# A helical minibinder against a DUF1491 domain-containing protein

A leucine on a loop, with an aspartate beside it, marked the binding site on the target, a DUF1491 domain-containing protein from Alphaproteobacteria. The nearby strands and helical surface offered a similar mixture of nonpolar and charged side chains to an 80-residue minibinder.

Target sequence: MFFMSLRLKSELYVQSLVRRVQAAMGAAYVLRRGDKDAGGIYVRVNRLDGTAGVLNMFTDMDGAQSFRVVLPVDSDEAESDALIEREMQRDPDIWVVDIEDARGRHFLEGRIEGVWD

Starting binder sequence: MTAEERRGEFRVAASKALRRYVDEHPDKFKTDEEASKAHRAVREKALEEDPIPPDLSPEESAERIERYAREKGLIEEVLQ

The predicted pose of the binder on its target:
Amino acid sequence: MFFMSLRLKSELYVQSLVRRVQAAMGAAYVLRRGDKDAGGIYVRVNRLDGTAGVLNMFTDMDGAQSFRVVLPVDSDEAESDALIEREMQRDPDIWVVDIEDARGRHFLEGRIEGVWD
Amino acid sequence: MTAEERRGEFRVAASKALRRYVDEHPDKFKTDEEASKAHRAVREKALEEDPIPPDLSPEESAERIERYAREKGLIEEVLQ
Repeated sequence: MFFMSLRLKSELYVQSLVRRVQAAMGAAYVLRRGDKDAGGIYVRVNRLDGTAGVLNMFTDMDGAQSFRVVLPVDSDEAESDALIEREMQRDPDIWVVDIEDARGRHFLEGRIEGVWD
Repeated sequence: MTAEERRGEFRVAASKALRRYVDEHPDKFKTDEEASKAHRAVREKALEEDPIPPDLSPEESAERIERYAREKGLIEEVLQ
């Protein structure tokens, strides 16, 4: 590799995401604070109509921060609750961000793997 | 705007207003998880108890439901 991709520390990534959602007049809340540097990041997008999707950050082959769809945005909110609870119990270092947006926007930048909507 | 989209916009506005109410009481929660659970419980209870007239704007509806939650002391009720 001729250069290394920069990875934002997890706390900084989450802070930036929350600010971006707030600037768009959306709602974003940190449900769990994880490891500041390398904590995994889960993002839930709740449409507040009984559905919510989940994305999880991963580092791709180029070292860039990307997200994969774990639950599509039209998944049952209860399924998203159960998933997030299991992940929080498994790994105390993860960050969980809860975005509320009626249109189901995740506000993430970069590559998204999977089918979100 | 569809009816579904309008309901979603209303519920997001209400959720944001009720989060402001929860955030005014940081001493009642030990963790972010507790505050978030309280926020969700307050939202669900307020919307059930104070059905909003359909002719209000999202902003008017949010102000009304926030006032209801504060006057009823819903944080205390959901923490019981």

All structures and effects on binding were computed, and none was tested by experiment.

At the start, binder helix 1 lay against that leucine, L48, and reached target residues M25, A27, Y29, E100 and D101. Helix 2 met the target around Y29 to R33, at E100, and at helical residues E77, D81 and M88. Each step made substitutions in the best binder so far, called the reference, and they were carried forward only if the variant ranked higher.

## Contacts along helices 1 and 2

Step 1 combined K16M and R43Y. Binder K16 had hydrogen-bonded to the backbone of target M25 and rested on target A27, while R43 formed a salt bridge with target E100. The variant seemed, in prediction, to bind far less strongly than the reference. It could not be placed reliably on the target. Exchanging charged groups for more hydrophobic ones may have cost polar contacts, but the two effects could not be separated.

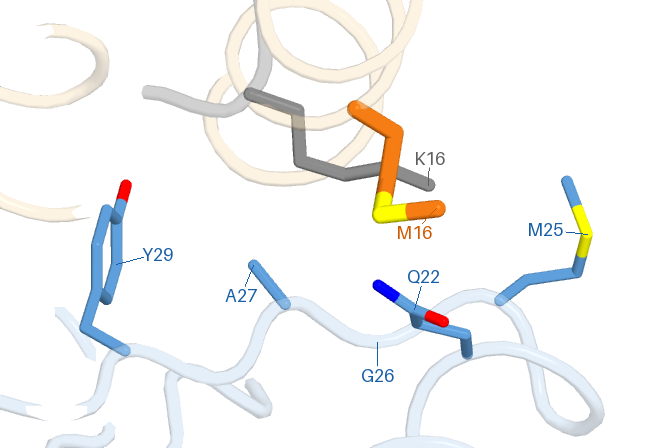
K16M beside target M25, G26 and A27, with the old side chain gray, the new one orange and target residues blue. Dashes in these pictures mark polar contacts in a single prediction; the discussion ignores those that don't recur across predictions.

Step 2 paired V12A with D32L. V12 had lain against target L48 and D101, and D32 had formed a salt bridge with target R33. Predicted binding after these substitutions was greatly reduced. No dependable arrangement of the complex emerged. Alanine offers less packing surface and leucine cannot pair with arginine, so either could have contributed.

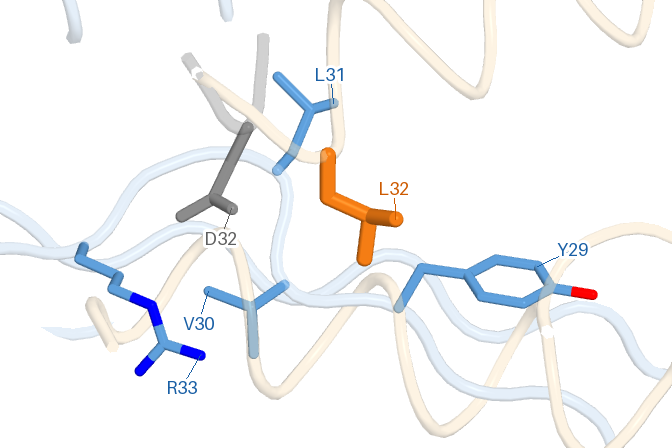
D32L laid onto the earlier design's pose, near target Y29, L31 and R33.

Step 3 made R40K alone. R40 had bridged to target E77 and D81 while lying near the like charge of target R44. With this substitution, recognition of the target was expected to improve, and the variant became the reference. Lysine kept both salt bridges without the close approach to target R44, which probably eased repulsion. Binder D32 lost its contact with target R33, suggesting that this pair was dispensable.

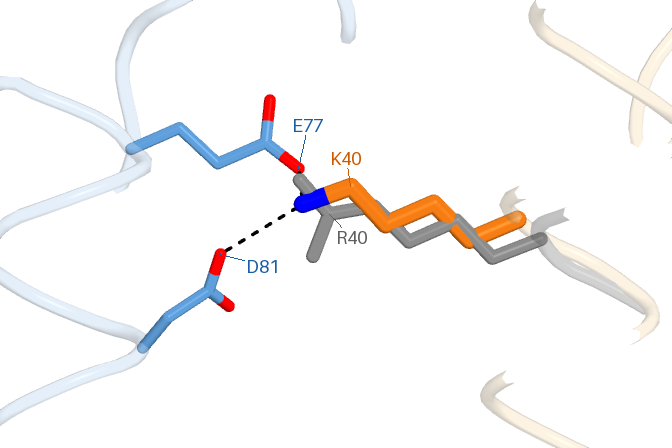
R40K with target E77 and D81.

Step 4 joined E33Y to R43L. E33 had paired with target R32 and touched target M88, and R43 had paired with target E100. The variant appeared to bind much more weakly in the model, which gave it no trustworthy position. Both substitutions removed a charge with a partner on the target, a plausible cost that this step alone could not apportion.

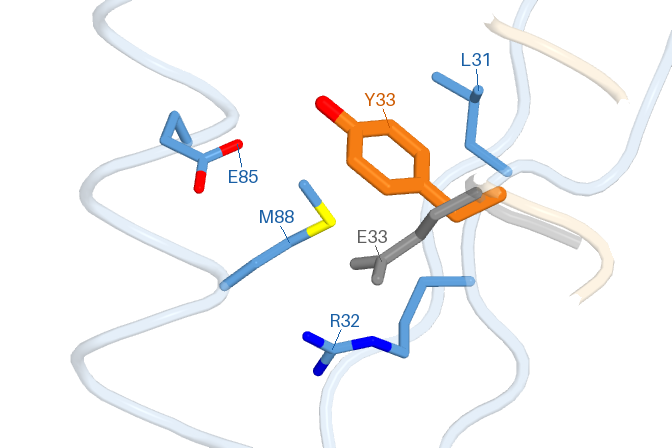
E33Y laid onto the earlier design's pose, among target L31, R32, E85 and M88.

## Helix 1 and the target loops

Step 5 introduced E9L, at a residue that had only grazed target A102. Computed binding fell sharply, and the binder's placement became uncertain. So marginal a contact did not explain so large an effect.

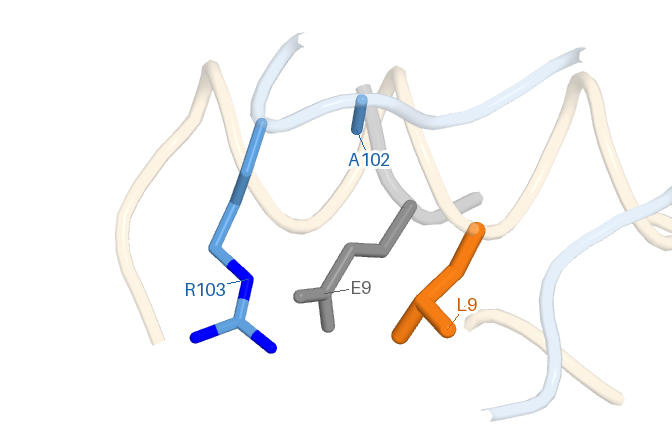
E9L laid onto the earlier design's pose, near target A102 and R103.

Step 6 combined K16V and P51G. K16 had contacted target M25 and A27, whereas P51, in a binder loop, had no lasting target contact. Recognition was predicted to deteriorate severely, and no convincing complex was obtained. Valine cannot supply lysine's side-chain hydrogen bond, and glycine makes loops more flexible; either might have mattered.

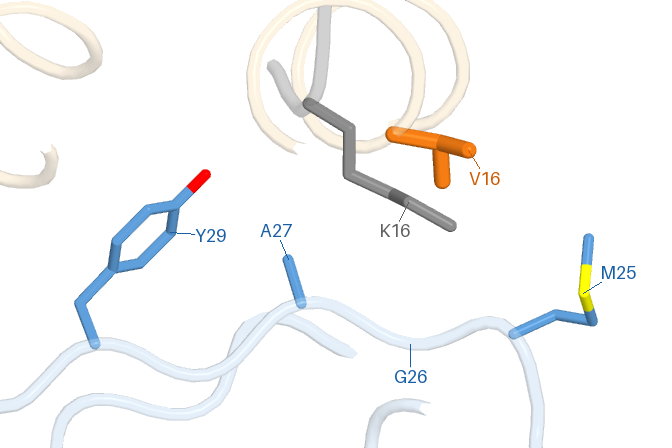
K16V near target M25, G26, A27 and Y29.

Step 7 made R11Y. R11 had donated a hydrogen bond to the backbone of target L48 and lain along target L48 and D49. The modelled variant seemed to bind far less strongly than the reference. Its position was unresolved, but a rigid aromatic ring may have fitted this loop less well than a flexible chain.

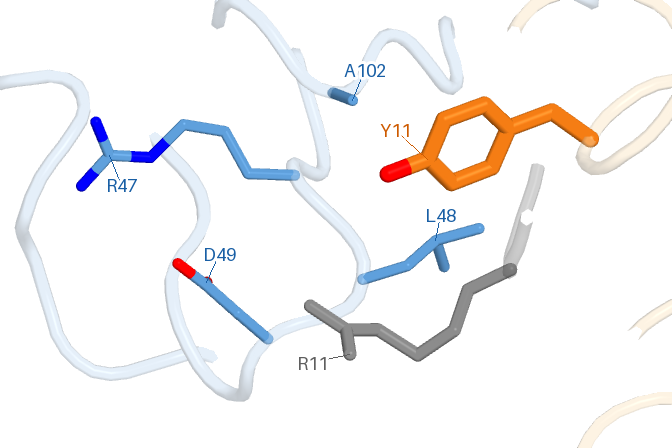
R11Y laid onto the earlier design's pose, beside target R47, L48 and D49.

Step 8 paired V12Y with R19V. In the reference, V12 touched target D101 and A102, and R19 leaned on target Y29. Predicted binding afterward was much reduced, with no reliable docking geometry. Tyrosine may have crowded its site, or valine may have been too short to reach target Y29.

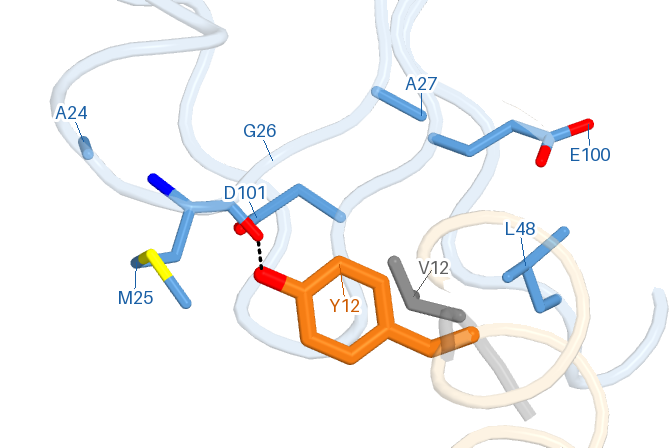
V12Y with target M25, A27, L48, E100 and D101.

## Helix 2 and the target's helical surface

Step 9 returned to E33Y, now with P53D. E33 had contacted target R32 and M88, while loop residue P53 had no regular partner on the target. Recognition was expected to improve, and both substitutions entered the reference.

Y33 gave up the salt bridge, lay against target M88 and made a main-chain hydrogen bond with target L31, as E33 had in the starting design. D53 made no persistent contact. An uncharged ring plausibly suited this partly nonpolar patch, although P53D may have helped indirectly. The comparison also made R43L the likelier source of the loss in step 4.

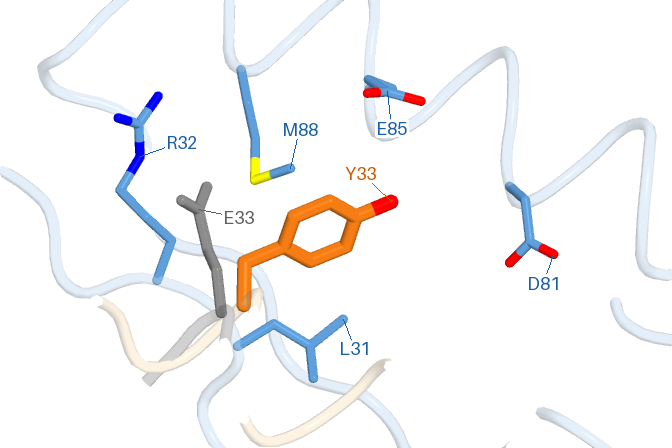
E33Y among target L31, R32, E85 and M88.

Step 10 reversed two charges with R11E and K40E. R11 had contacted target L48 and D49, and K40 had bridged to target E77 and D81. The variant seemed, by computation, to bind about as strongly as the reference, which was retained.

E11 still touched target L48 but lacked the hydrogen bond, and E40 faced the two target acids with a like charge. New contacts may have compensated: binder K37 paired with target D81, while binder K16 and R43 hydrogen-bonded to the backbones of target G26 and L48, respectively.

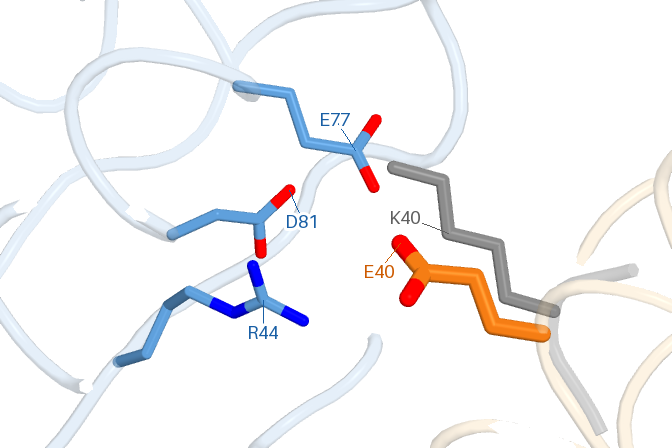
K40E with target R44, E77 and D81.

## Helix 1 at and beyond the contact face

Step 11 made Y21L, at a position with no sustained target contact. Predicted binding was essentially unchanged, and the substitution was not kept. L21 likewise stayed clear of the target, although binder Y33 gained packing against target L31.

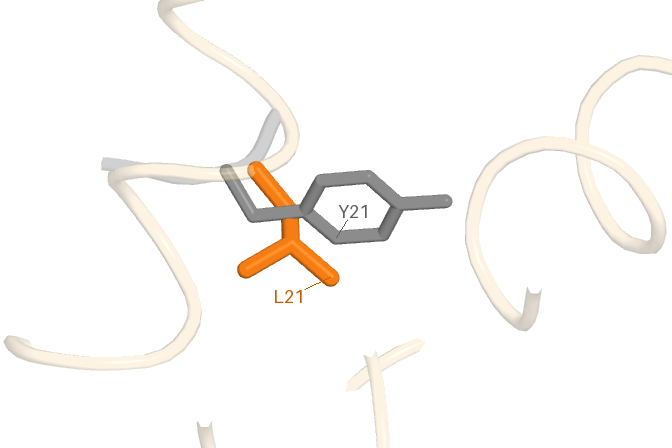
Y21L, with no target residue near enough to be drawn.

Step 12 combined G8L with R11Y. G8 had only brushed target A102, and R11 had engaged target L48 and D49. Recognition was expected to deteriorate greatly, and the model settled on no clear binding mode. R11Y had done similar harm alone, so the effect of G8L remained unknown.

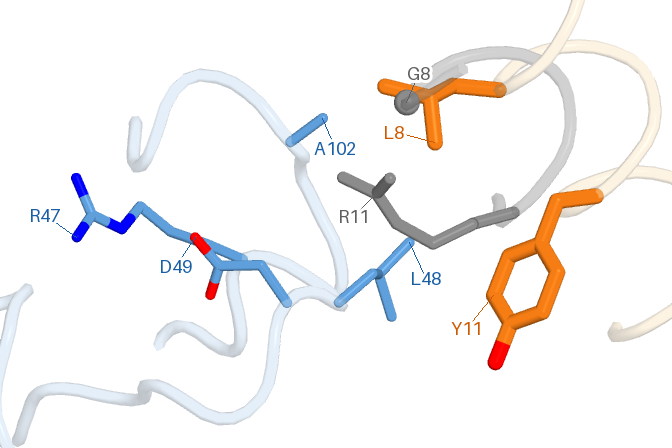
R11Y and G8L near target R47, L48, D49 and A102.

Step 13 paired F10G with Y21L. Neither aromatic residue had maintained contact with the target. The variant appeared in prediction to bind more strongly, and it became the reference.

The new residues also stayed out of the interface, but binder V12 gained packing against target E100, and binder R43 touched target L48 and paired again with target E100. Because Y21L alone had been neutral, F10G was implicated, by itself or in combination. It may have altered how the binder's helices sat together.

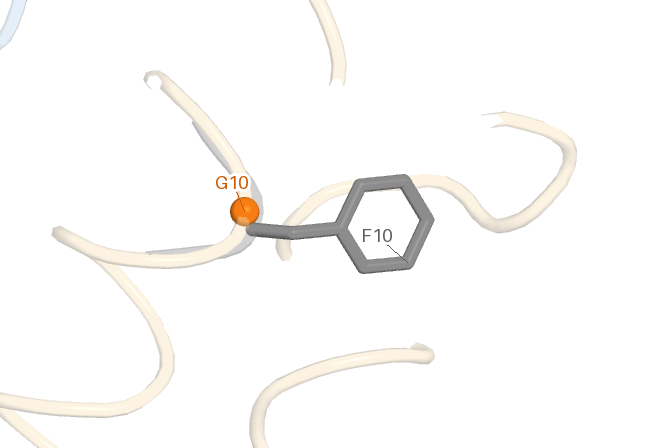
F10G, with no target residue close enough to be shown.

## Along the target strand around Y29

Step 14 made R19K and Y33F. R19 had rested on target Y29. Y33 had packed against target L31, E85 and M88, with a main-chain hydrogen bond to the first and a further hydrogen bond to the second. Computed binding after these substitutions was about the same, so the reference stood. K19 still reached target Y29, and F33 kept the main-chain bond and its packing against target E85 and M88. The tyrosine hydroxyl therefore seemed inessential.

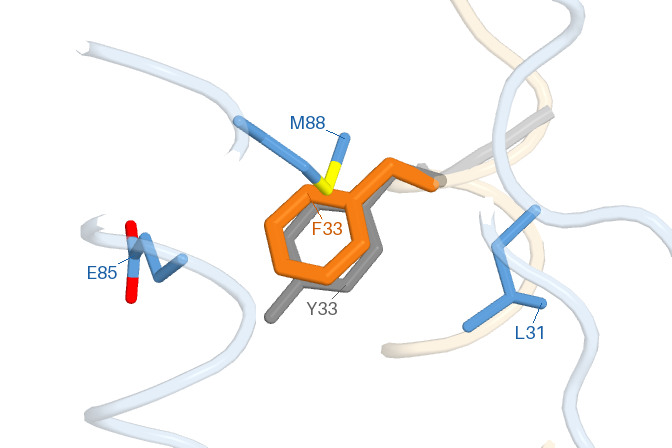
Y33F with target L31, E85 and M88.

Step 15 combined K16Q and I65A. K16 had contacted target M25 and A27, while I65, in helix 3, lay outside the interface. Recognition was predicted to continue largely unaltered, and neither substitution was kept. Q16 touched target A27 and hydrogen-bonded to the backbone of target G26, while binder R43 lost its bridge to target E100. Unlike methionine or valine, glutamine is a hydrogen-bond donor, which may explain why it was tolerated.

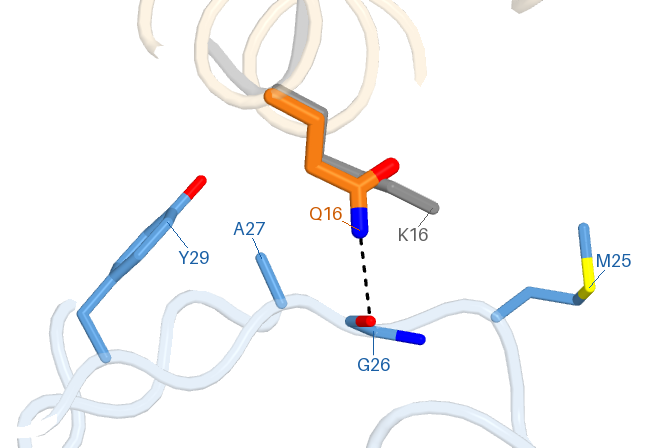
K16Q beside target M25, G26, A27 and Y29.

## Between target L48 and E100

Step 16 joined V12Y to K40R. V12 had nestled among target L48, E100, D101 and A102, and K40 had paired with target E77 and D81. The modelled variant seemed to bind far less strongly than the reference.

Y12 packed against only target E100 and D101, and binder K16 lost its bond to target M25. R40 kept both salt bridges but again approached target R44. An oversized ring and renewed repulsion could both have contributed.

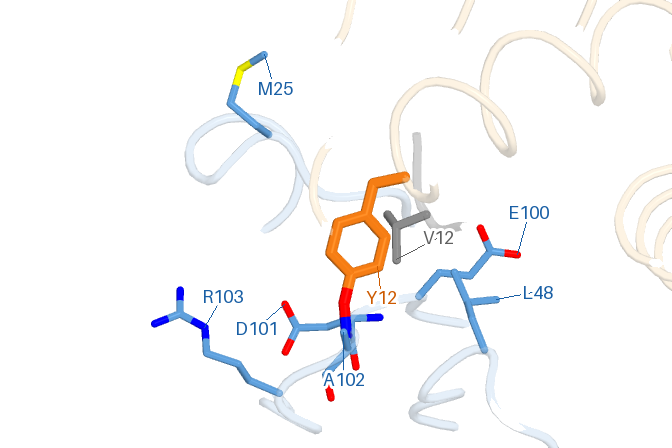
V12Y among target L48, E100, D101 and A102.

Step 17 made V12H alone, replacing the same valine between target L48 and E100 to A102. Predicted binding was reduced. H12 hydrogen-bonded to the backbone of target E100 but lost the valine's packing, suggesting that a polar bond did not make up for a ring's poorer fit.

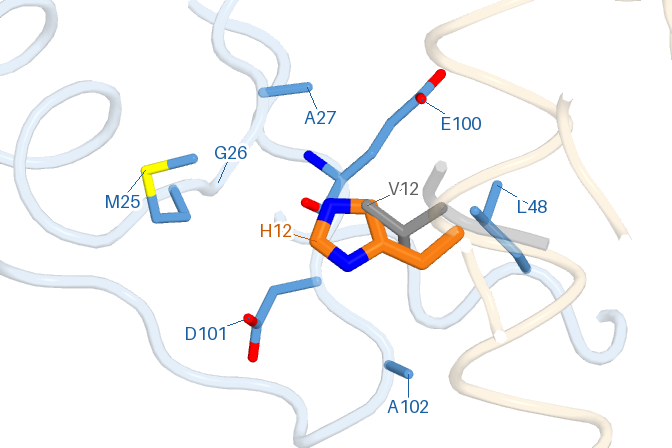
V12H near target L48, E100, D101 and A102.

Step 18 paired V12N with Y33M. V12 had occupied the site beside target L48, and Y33 had covered target L31, E85 and M88. Recognition was expected to continue much as before, and the reference was retained.

N12 packed against target L48 and D101 and hydrogen-bonded to the backbones of target E100 and A102, while M33 touched target L31 and M88. Binder E9 and K37 gained salt bridges to target R103 and E85, respectively, and binder R43 lost one to target E77. Size may thus have mattered more than polarity at position 12, although the paired substitutions could have offset each other.

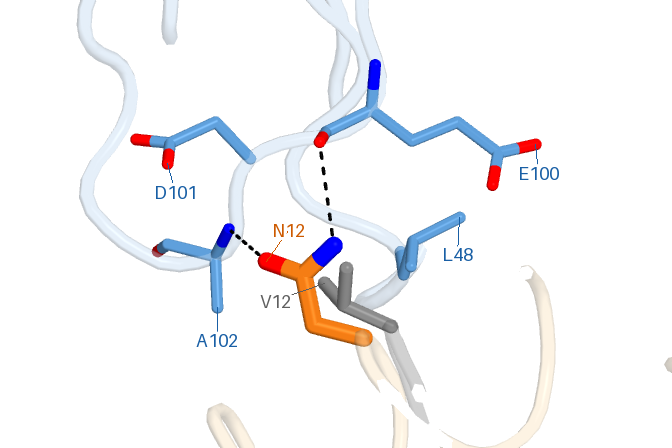
V12N with target L48, E100, D101 and A102.

## The interface as a whole

The best design was the variant from step 13, carrying F10G, Y21L, E33Y, R40K and P53D. It ranked far above the start in predicted binding, and its interface was modelled with confidence.

Final binder sequence: MTAEERRGEGRVAASKALRRLVDEHPDKFKTDYEASKAHKAVREKALEEDPIDPDLSPEESAERIERYAREKGLIEEVLQ

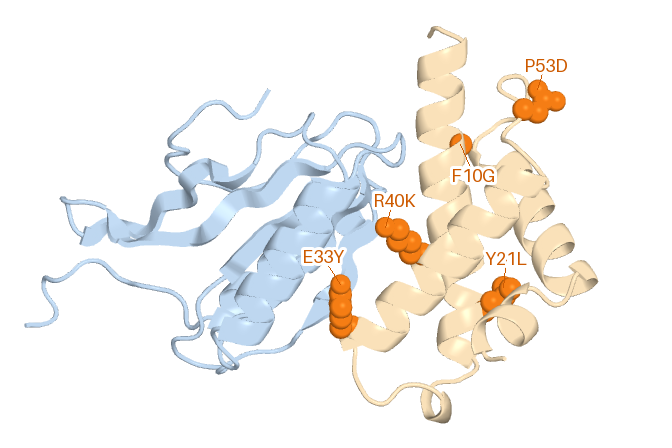
The final complex, with the target pale blue, the binder pale orange and side chains that differ from the start as orange spheres.

On binder helix 1, the predictions favored a compact side chain at position 12, valine or possibly asparagine, fitted between target L48 and E100 to A102. They favored a flexible residue at 11 against target L48, a hydrogen-bond donor at 16 for the backbone of target M25 or G26, and arginine or lysine at 19 over target Y29. Binder S15 bonded to target E100 and binder H39 touched target Y29, but neither was varied.

On helix 2, they favored tyrosine at 33 against target L31 and M88, with phenylalanine and methionine tolerated in paired substitutions. Lysine was preferred to arginine at 40, beside target E77 and D81, although glutamate was tolerated there alongside R11E. Arginine at 43 reached target L48, E77 and E100.

The predictions argued against rings at binder positions 11 and 12 and against leucine at 9. Less certainly, because each came with a second substitution, they also discouraged alanine at 12 and hydrophobic replacements at 16 and 43.